Scientist: Which surface of the target does the antibody cover?

Colleague: A mostly greasy sheet with an acidic rim. The target is a Uma2 family endonuclease from a Candidatus Competibacteraceae bacterium. Strand residues such as Leu10, Thr12, Met41, Val43, Leu71, Phe76 and Leu78 form the greasy part, while Glu70, Asp79 and Glu82 bring negative charge. The heavy chain covers most of this, and the light chain sits over the helix and loop from Glu82 to Ile87. All structures and binding effects we discuss are computed, and none has been measured.

Scientist: Here are the sequences, numbered sequentially along each chain.
Target: MDLPCKAPKLITEVLNSTFFCKDRLKKRLAYQQIGSLEEYMRVAQEIRHVEIYRRTEDWQVSIHISGQVELRSVQFCLDIDELYTNID
Starting antibody, heavy chain then light chain: VH: EVQLVESGGGLVQPGGSLRLSCAASGFTSSAILMHWVRQAPGKGLEWVASIFTLFGLISYADSVKGRFTISADTSKNTAYLQMNSLRAEDTAVYYCARRPPYTSSGSGSRNYLAYWGQGTLVTVSS VL: DIQMTQSPSSLSASVGDRVTITCRASQSIRNNLAWYQQKPGKAPKLLIYSASTLQSGVPSRFSGSRSGTDFTLTISSLQPEDFATYYCQQFLLRLLRLTFGQGTKVEIK

In silico complex, binder last:
Amino acid sequence: MDLPCKAPKLITEVLNSTFFCKDRLKKRLAYQQIGSLEEYMRVAQEIRHVEIYRRTEDWQVSIHISGQVELRSVQFCLDIDELYTNID
Amino acid sequence: EVQLVESGGGLVQPGGSLRLSCAASGFTSSAILMHWVRQAPGKGLEWVASIFTLFGLISYADSVKGRFTISADTSKNTAYLQMNSLRAEDTAVYYCARRPPYTSSGSGSRNYLAYWGQGTLVTVSS
Amino acid sequence: DIQMTQSPSSLSASVGDRVTITCRASQSIRNNLAWYQQKPGKAPKLLIYSASTLQSGVPSRFSGSRSGTDFTLTISSLQPEDFATYYCQQFLLRLLRLTFGQGTKVEIK
């Protein structure tokens, strides 16, 4: 474990197209133990795929491939279609 | 009131270094998505570098890659541009620009540069 | 990388004229294009975003349109305060890469 920074409210992890890494599950579970953390986001690089996990939703995943998603912890609205403009 | 203030410009000899700052106030988001854009005297706008702290992404124009370093301090809502190995062609007014990261409507998530500082002049001259 | 080809580089016009400026993207950017106005000694000012949406406080004589990868800024009746340089701009968020057109200077005829 290294703490990712001081007291993060949001952690973002950028994924590649080979997604079956057990270390990613281990990291996600470890991040959920960070008391300050409110949201965790995973972002695929080469396909339309964003995962959002929120403390207020008991860390249940929501998967976004289009439209907008609000990152409440940092007051930022992410447009998935803009994020993946050049990806089918 | 939203403001962006650049600082750190000045006169420097070729090969020298400068560090620019862009301090933001009036923004509610702790995420920084910020761009440095420069304009040489009598010339058009040229993108220089961007930082997006939400994704840990940094990007540079080819003309500055390897010489300039962009960074941010989210606790101060401030971004920086460290400029090394400066050349005469780097002479320009340097602007920082952002969009508001907080608008819940679809238009607010688009990356349009609604906020600009007034610029800081960098002159690289012997 | 996406190149933005803006034309013309300059034009001369009179107050009241209809002015049209174009930008062509080297590949599809959908509606992710913005237009800016810049006056000498000032920072650029956002006019239009999402290809056709007018920014708050911008006069309705400004409009934008898209046909494929071709984008157009139109000033329906040029006013004295509209003599300026105009830029188009695209931004690829995932790659964090931003490109301006070369600019169009609109001058008094």
């Amino acid at each position: 474990m290294d703490l990712p920074c001081k007291a993060p409210k949001l952690i973002t992890e950028v994924l590649n197209s080979t997604f079956f890494c057990k270390d990613r599950l281990k990291k996600r579970l470890a991040y959920q133990q960070i008391g300050s953390l409110e949201e965790y986001m995973r972002v695929a690089q080469e396909i339309r795929h964003v995962e959002i996990y929120r403390r207020t939703e008991d860390w249940q995943v929501s998967i976004h491939i289009s439209g907008q998603v609000e990152l409440r912890s940092v007051q930022f609205c992410l447009d998935i279609d803009e994020l993946y403009t050049n990806i089918d | 009131e939203v403001q962006l203030v650049e600082s750190g410009g000045g006169l420097v000899q070729p090969g020298g270094s400068l560090r620019l700052s862009c301090a933001a106030s009036g923004f509610t988001s702790s995420a920084i998505l910020m761009h440095w854009v420069r304009q040489a005297p009598g010339k058009g706008l040229e993108w220089v570098a961007s930082i997006f702290t939400l994704f840990g992404l940094i990007s540079y124009a080819d003309s500055v890659k390897g010489r300039f370093t962009i960074s941010a301090d989210t606790s101060k809502n401030t971004a920086y541009l460290q400029m090394n190995s400066l050349r005469a062609e780097d002479t320009a007014v340097y602007y920082c620009a952002r969009r508001p990261p907080y608008t819940s409507s679809g238009s607010g998530s688009r990356n349009y540069l609604a906020y600009w500082g007034q610029g800081t002049l960098v002159t690289v001259s012997s | 990388d996406i190149q933005m080809t803006q034309s013309p580089s300059s034009l001369s016009a009179s107050v009241g004229d209809r002015v049209t400026i174009t930008c062509r993207a080297s590949q599809s950017i959908r509606n992710n294009l913005a237009w800016y106005q810049q006056k000498p000694g000032k920072a650029p000012k956002l006019l239009i975003y999402s290809a056709s949406t007018l920014q708050s406080g911008v006069p309705s004589r400004f409009s934008g349109s898209r046909s494929g990868t071709d984008f157009t800024l139109t000033i329906s009746s040029l006013q004295p305060e509209d003599f300026a340089t105009y830029y188009c701009q695209q931004f690829l968020l995932r790659l964090l890469r931003l490109t301006f057109g070369q600019g169009t200077k609109v001058e008094i005829k």

Scientist: The first candidate carries light-chain S28L in CDR-L1, a small polar residue replaced by a larger greasy one. How does it fare?

Colleague: It is predicted to be neutral, so the start remains the running best. Ser28 only grazes the target's Asn86, and Leu28 makes no steady contact at all. With so little at stake before or after, a flat result is unsurprising.

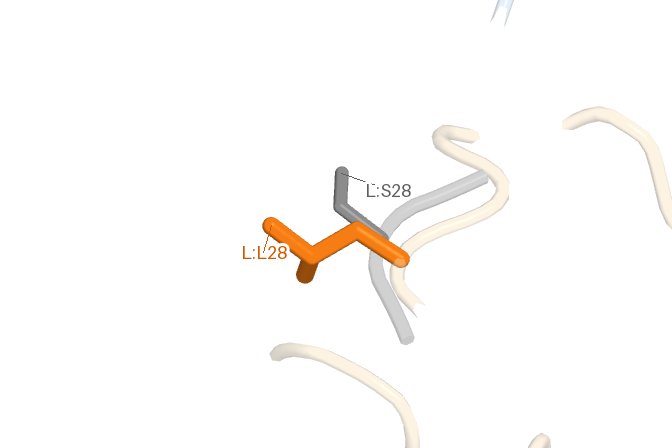
Light-chain S28L, with the old side chain in gray and the new one in orange; target residues are blue in these close-ups, but none is near enough to be drawn here. Only one of the repeated predictions is pictured each time, with dashes for its possible hydrogen bonds; the text counts only contacts that most of the models share.

Scientist: Next, two changes together: heavy-chain S107Y in CDR-H3 and light-chain R94H in CDR-L3.

Colleague: The score hardly moves, and neither change is kept. Ser107 has only a glancing contact with the target's Gln68, and Tyr107 finds no steady one. Arg94 hydrogen-bonds through its side chain to the backbone of Gln45 and packs against Leu83 and Ile87; His94 packs against Asn86 instead. Small contacts gained by heavy-chain Leu33 and light-chain Arg30 may offset that loss, but the pair can't be untangled.

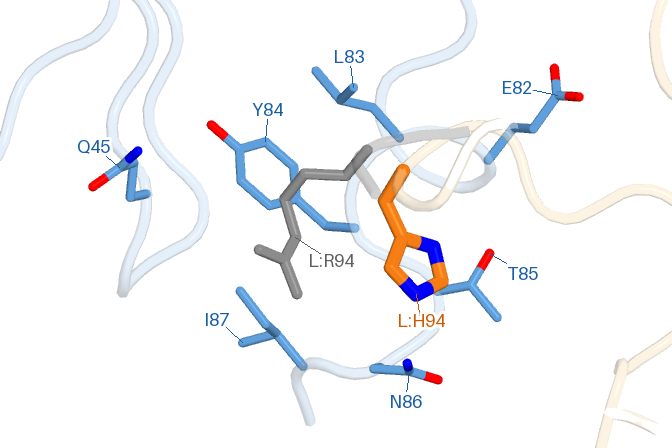
Light-chain R94H, with the target's Gln45, Glu82, Leu83, Tyr84, Thr85, Asn86 and Ile87.

Scientist: What about heavy-chain L54F in CDR-H2, which puts an aromatic ring in place of a branched chain?

Colleague: This one is inferior by the score and is dropped. Leu54 nestles among the target's Leu10, Met41, Leu71 and Phe76, and its backbone hydrogen-bonds to Thr12. Phe54 keeps only Phe76. The whole pose shifts, costing the heavy-chain Thr28, Ser29 and Ala31 contacts around Val74 and Gln75. Probably the bulkier ring does not fit where leucine did.

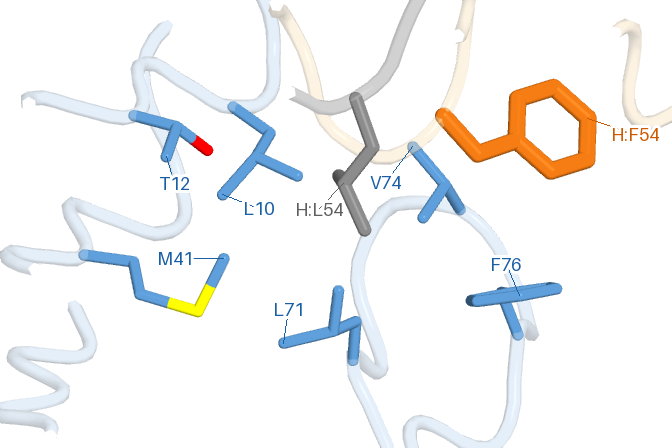
Heavy-chain L54F, with the target's Leu10, Thr12, Met41, Leu71, Val74 and Phe76.

Scientist: Heavy-chain R110N in CDR-H3 removes a positive charge facing that acidic rim. Does it matter?

Colleague: Predicted affinity stays about level, and the running best is unchanged. Arg110 forms a salt bridge with the target's Asp79 and packs on Glu82. Asn110 loses both, though its backbone hydrogen-bonds to Glu82. That replacement contact may compensate; either way, the salt bridge seems to count for less than its chemistry suggests.

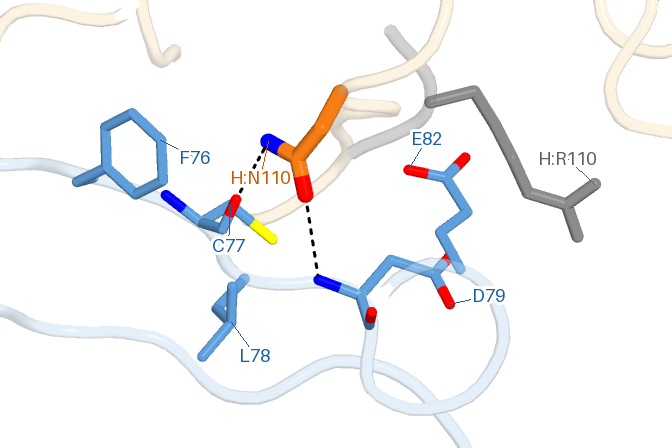
Heavy-chain R110N, with the target's Phe76, Cys77, Leu78, Asp79 and Glu82.

Scientist: And heavy-chain G106A, which adds a single methyl group in the same loop?

Colleague: No real difference by the calculation, so it is not carried forward. The backbone of Gly106 hydrogen-bonds to the target's Gln68, and Ala106 loses that. Meanwhile heavy-chain Ser29 picks up a hydrogen bond to the backbone of Gln75. One bond gone and another gained fits a level result.

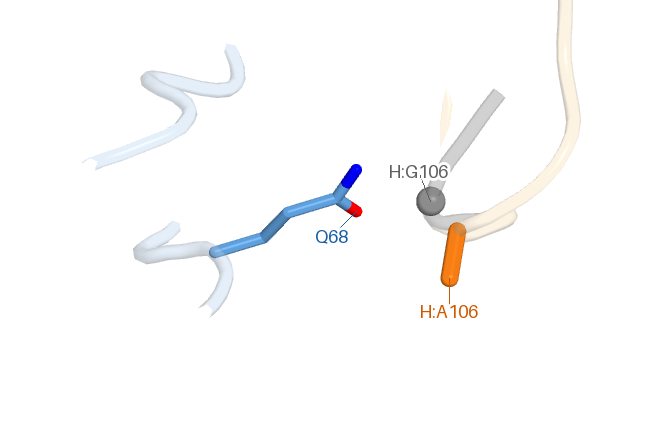
Heavy-chain G106A, with the target's Gln68.

Scientist: Back to CDR-L1, with light-chain Q27Y.

Colleague: The modelled interface neither improves nor deteriorates, and Gln27 stays. It only brushes the target's Asn86, whereas Tyr27 packs against it properly. An extra contact with a polar loop residue at the edge apparently buys little.

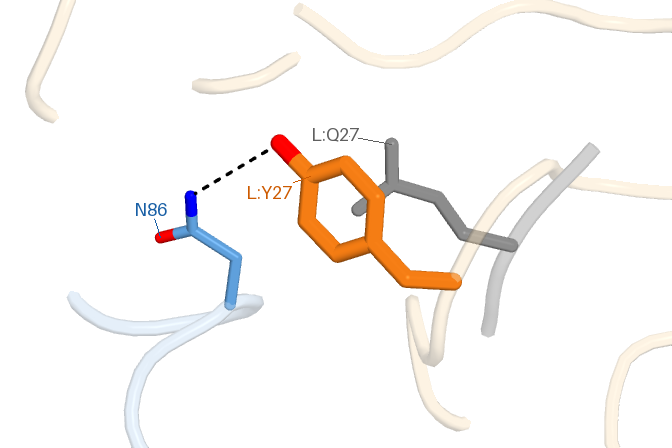
Light-chain Q27Y, with the target's Asn86.

Scientist: Now another pair: heavy-chain A31V in CDR-H1 and heavy-chain G108A in CDR-H3.

Colleague: Together they are favored by the calculation, and both enter the running best. Ala31 packs on the target's Val74 alone; Val31 reaches Phe76 as well, a sensible gain for a slightly larger greasy side chain. Residue 108 has no steady contact as either glycine or alanine. That makes Val31 the easier one to explain, but neither change is tested alone, so the credit stays shared.

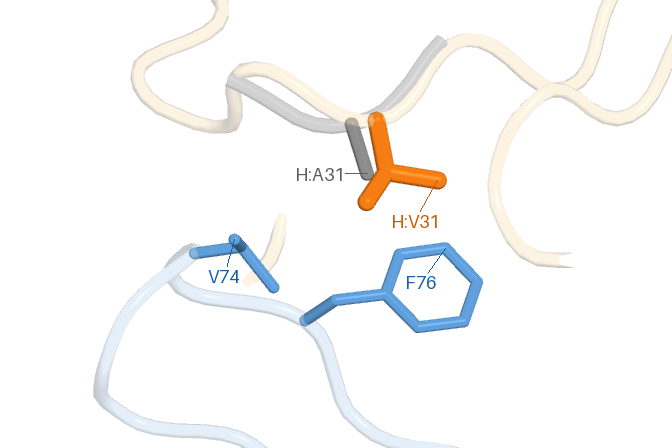
Heavy-chain A31V, with the target's Val74 and Phe76.

Scientist: On that new background, light-chain L92V trims a greasy side chain in CDR-L3.

Colleague: Predicted to be neutral, and not adopted. Leu92 packs on the target's Thr85, while the shorter Val92 just touches Asn86. Heavy-chain Arg99 and Ser109 also lose contacts with Cys77 and Gln68. The score barely registers any of this, which suggests that these contacts carry little weight.

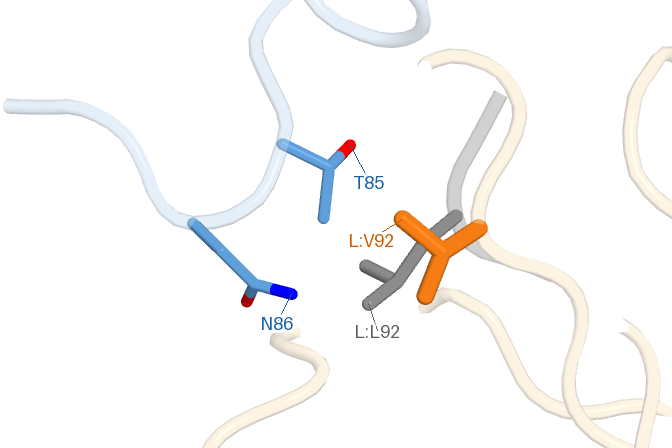
Light-chain L92V, with the target's Thr85 and Asn86.

Scientist: Heavy-chain Y102S replaces a large aromatic residue in CDR-H3 with a small polar one. What happens?

Colleague: Surprisingly little: it ranks level with the running best, and Tyr102 stays. Tyr102 hydrogen-bonds to the target's Glu70 and packs on Glu70, Gln75, Phe76 and Cys77. Ser102 keeps Phe76 and Cys77 and hydrogen-bonds to the backbone of Cys77. The tyrosine's wider reach seems not to be essential.

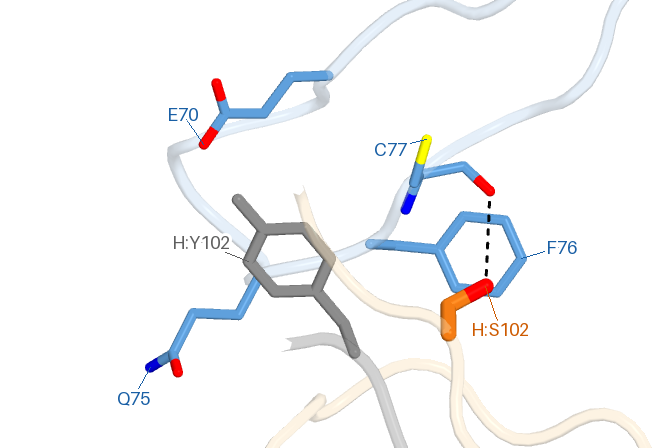
Heavy-chain Y102S, with the target's Glu70, Gln75, Phe76 and Cys77.

Scientist: Then light-chain R94I, a charged residue exchanged for a greasy one.

Colleague: Disfavored by the calculation, so Arg94 remains. In the current model Arg94 packs on the target's Leu83 and Ile87. Ile94 holds on to Leu83 and adds Gln45 and Tyr84, and nearby light-chain residues gain contacts too. Against that, heavy-chain Ser109 loses its hydrogen bonds to Gln68 and Asp79. The contacts at position 94 itself don't account for the drop.

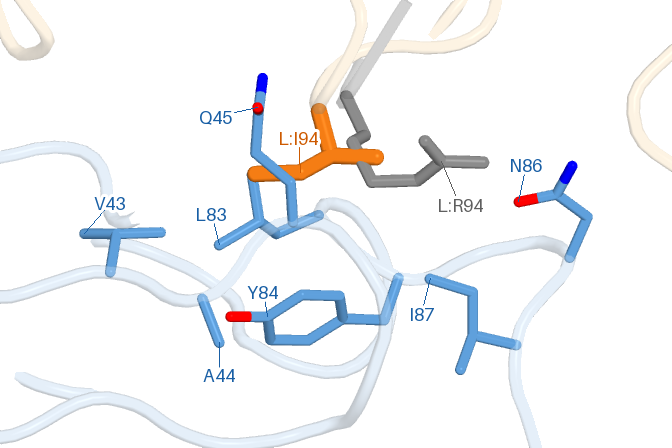
Light-chain R94I, with the target's Val43, Ala44, Gln45, Leu83, Tyr84, Asn86 and Ile87.

Scientist: Position 102 again, this time heavy-chain Y102R.

Colleague: The modelled interface improves, and Arg102 joins the running best. The tyrosine's hydrogen bond to the target's Glu70 gives way to a salt bridge, with packing on Gln75 retained. Next door, heavy-chain Pro101 now packs on Phe76 and pairs backbone to backbone with Cys77. Arg99 and Ser109 lose some bonds, but opposite charges meeting at Glu70 is a likely reason for the gain.

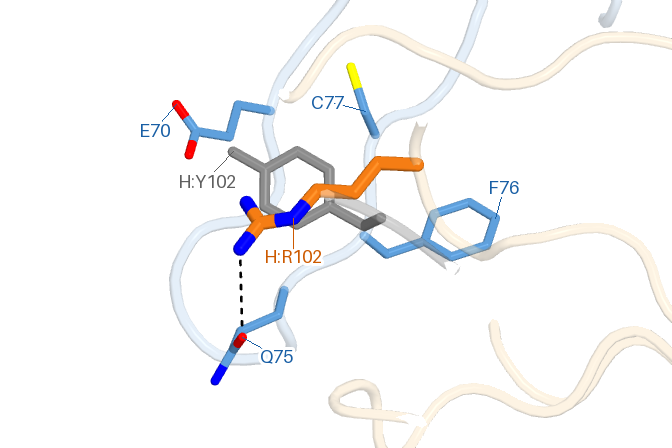
Heavy-chain Y102R, with the target's Glu70, Gln75, Phe76 and Cys77.

Scientist: In CDR-H2, heavy-chain F55L swaps an aromatic ring for a smaller greasy side chain.

Colleague: It is superior by the score and is carried forward. That is not what the contacts would suggest: Phe55 packs on the target's Thr12, Val14, Met41, Val43, Leu78 and Leu83, whereas Leu55 touches most of them only lightly. The model's contacts leave this gain unexplained.

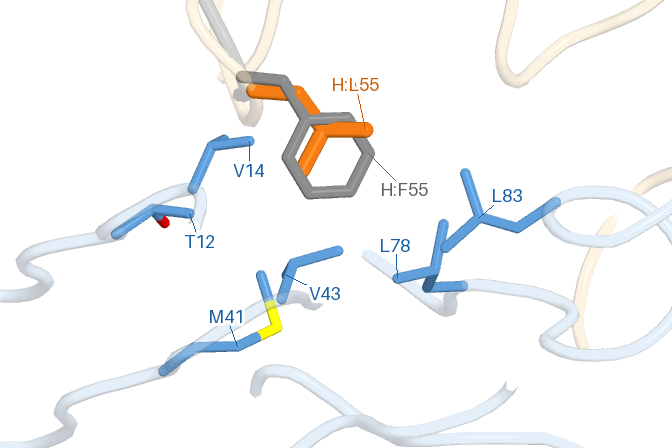
Heavy-chain F55L, with the target's Thr12, Val14, Met41, Val43, Leu78 and Leu83.

Scientist: Light-chain Arg30 lies close to the target's Arg48, like charge near like. Does light-chain R30K help?

Colleague: It makes no appreciable difference, so Arg30 stays. Lys30 is still near Arg48, gives up the packing on Thr85 and forms a salt bridge with Asp88. The new attraction may simply balance what is lost.

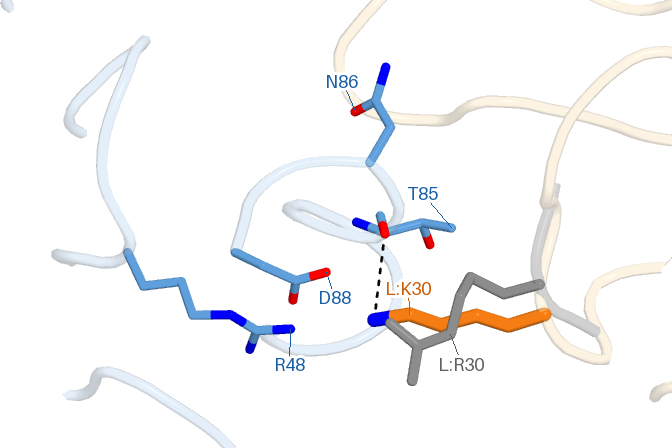
Light-chain R30K, with the target's Arg48, Thr85, Asn86 and Asp88.

Scientist: Then what if the charge goes altogether, with light-chain R30N?

Colleague: Also predicted to be neutral, and also set aside. Asn30 no longer crowds Arg48, but it only skims Thr85. Relieving the like charges brings no visible benefit, so that repulsion is probably weak in this model.

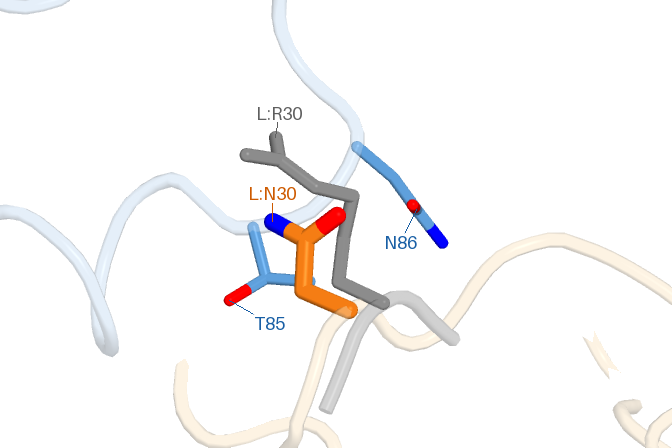
Light-chain R30N, with the target's Thr85 and Asn86.

Scientist: Heavy-chain V31L adds one more carbon at a position we have already seen changed.

Colleague: Predicted affinity falls sharply, and Val31 is retained. Val31 packs on the target's Val74 and Phe76; Leu31 has no steady contact, and the neighboring Ile32 takes over both. Pro101 and Ala108 in CDR-H3 also lose their contacts with Phe76, Cys77 and Gln68. The longer side chain probably doesn't fit here, and the disturbance spreads.

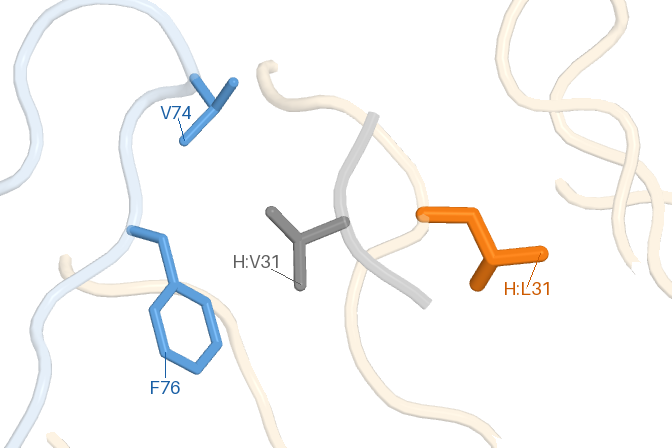
Heavy-chain V31L, with the target's Val74 and Phe76.

Scientist: Light-chain I29L keeps the same atoms but branches them differently.

Colleague: The score stays put, as does Ile29. Ile29 just grazes the target's Thr85, and Leu29 packs on it more fully, but light-chain Asn32 loses its hydrogen bond to that same threonine. One contact seems to be traded for another.

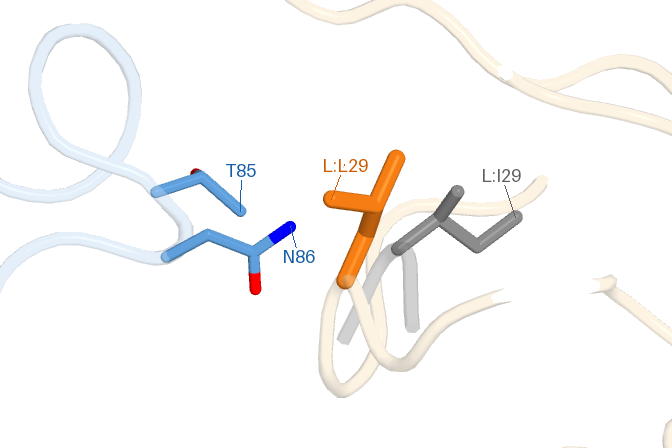
Light-chain I29L, with the target's Thr85 and Asn86.

Scientist: And heavy-chain L54V, a shorter greasy residue where phenylalanine was tried before?

Colleague: It is predicted to be deleterious, so Leu54 stays. Leu54 packs on the target's Met41, Leu71, Phe76 and Leu78, with its backbone bonded to Thr12. Val54 keeps Phe76, adds Val74 and loses the rest. The pose shifts again, and Pro101 lets go of Phe76 and Cys77. Valine is probably too short to fill the space that leucine fills.

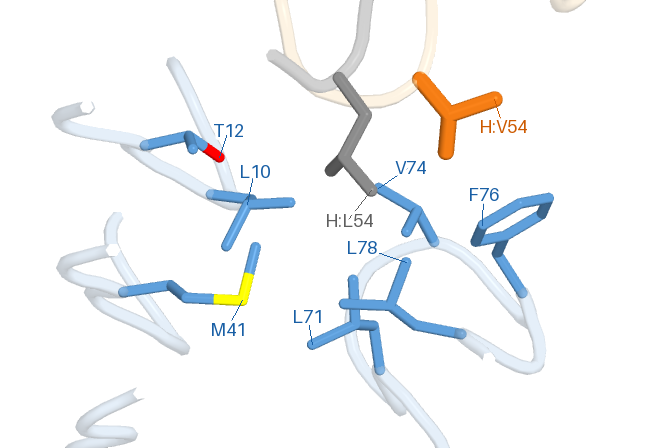
Heavy-chain L54V, with the target's Leu10, Thr12, Met41, Leu71, Val74, Phe76 and Leu78.

Scientist: So which design comes out on top?

Colleague: The one carrying heavy-chain A31V, F55L, Y102R and G108A, with the light chain untouched. By the score it is far superior to the start, although its modelled interface earns only moderate confidence.
Best design, heavy chain then light chain: VH: EVQLVESGGGLVQPGGSLRLSCAASGFTSSVILMHWVRQAPGKGLEWVASIFTLLGLISYADSVKGRFTISADTSKNTAYLQMNSLRAEDTAVYYCARRPPRTSSGSASRNYLAYWGQGTLVTVSS VL: DIQMTQSPSSLSASVGDRVTITCRASQSIRNNLAWYQQKPGKAPKLLIYSASTLQSGVPSRFSGSRSGTDFTLTISSLQPEDFATYYCQQFLLRLLRLTFGQGTKVEIK

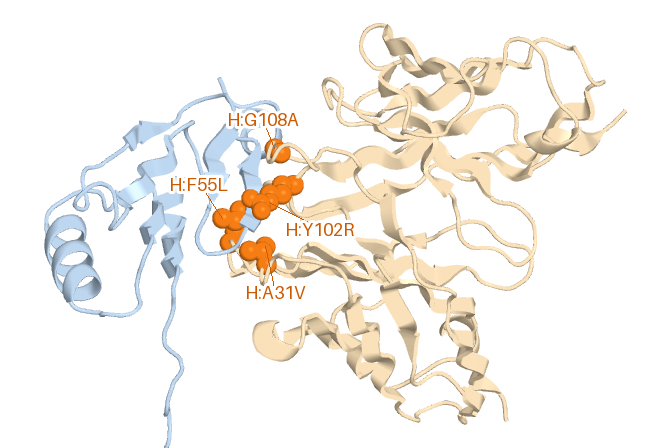
The whole final complex, with the target in pale blue, the binder in pale orange and the side chains that differ from the start as orange spheres.

Scientist: What does this target want from a binder, then?

Colleague: Above all, the predictions favor a well-fitted greasy contact from the heavy chain. Position 54 wants leucine: phenylalanine and valine both shift the pose and rank worse. Position 31 wants something compact and greasy. Valine does well against Val74 and Phe76, though its gain over alanine came together with G108A, while leucine is strongly disfavored. At position 55 leucine beats phenylalanine, for reasons the contacts don't show.

Scientist: And the acidic rim?

Colleague: Arginine at heavy-chain position 102 is favored, plausibly because it meets Glu70; serine there merely matches tyrosine. But a salt bridge is no guarantee of a gain. Losing the one from Arg110 to Asp79 costs nothing noticeable, and gaining one from light-chain Lys30 to Asp88 adds nothing noticeable.

Scientist: Does the light chain offer much?

Colleague: Little, among the changes tried. Positions 27, 28, 29, 30 and 92 tolerate their substitutions without a clear effect. Position 94 is the exception: isoleucine is disfavored, so arginine is the safer choice, while histidine was neutral but only alongside a second change. What the predictions say to avoid is altering the size of a greasy heavy-chain residue that already fits, because the damage can spread across the interface.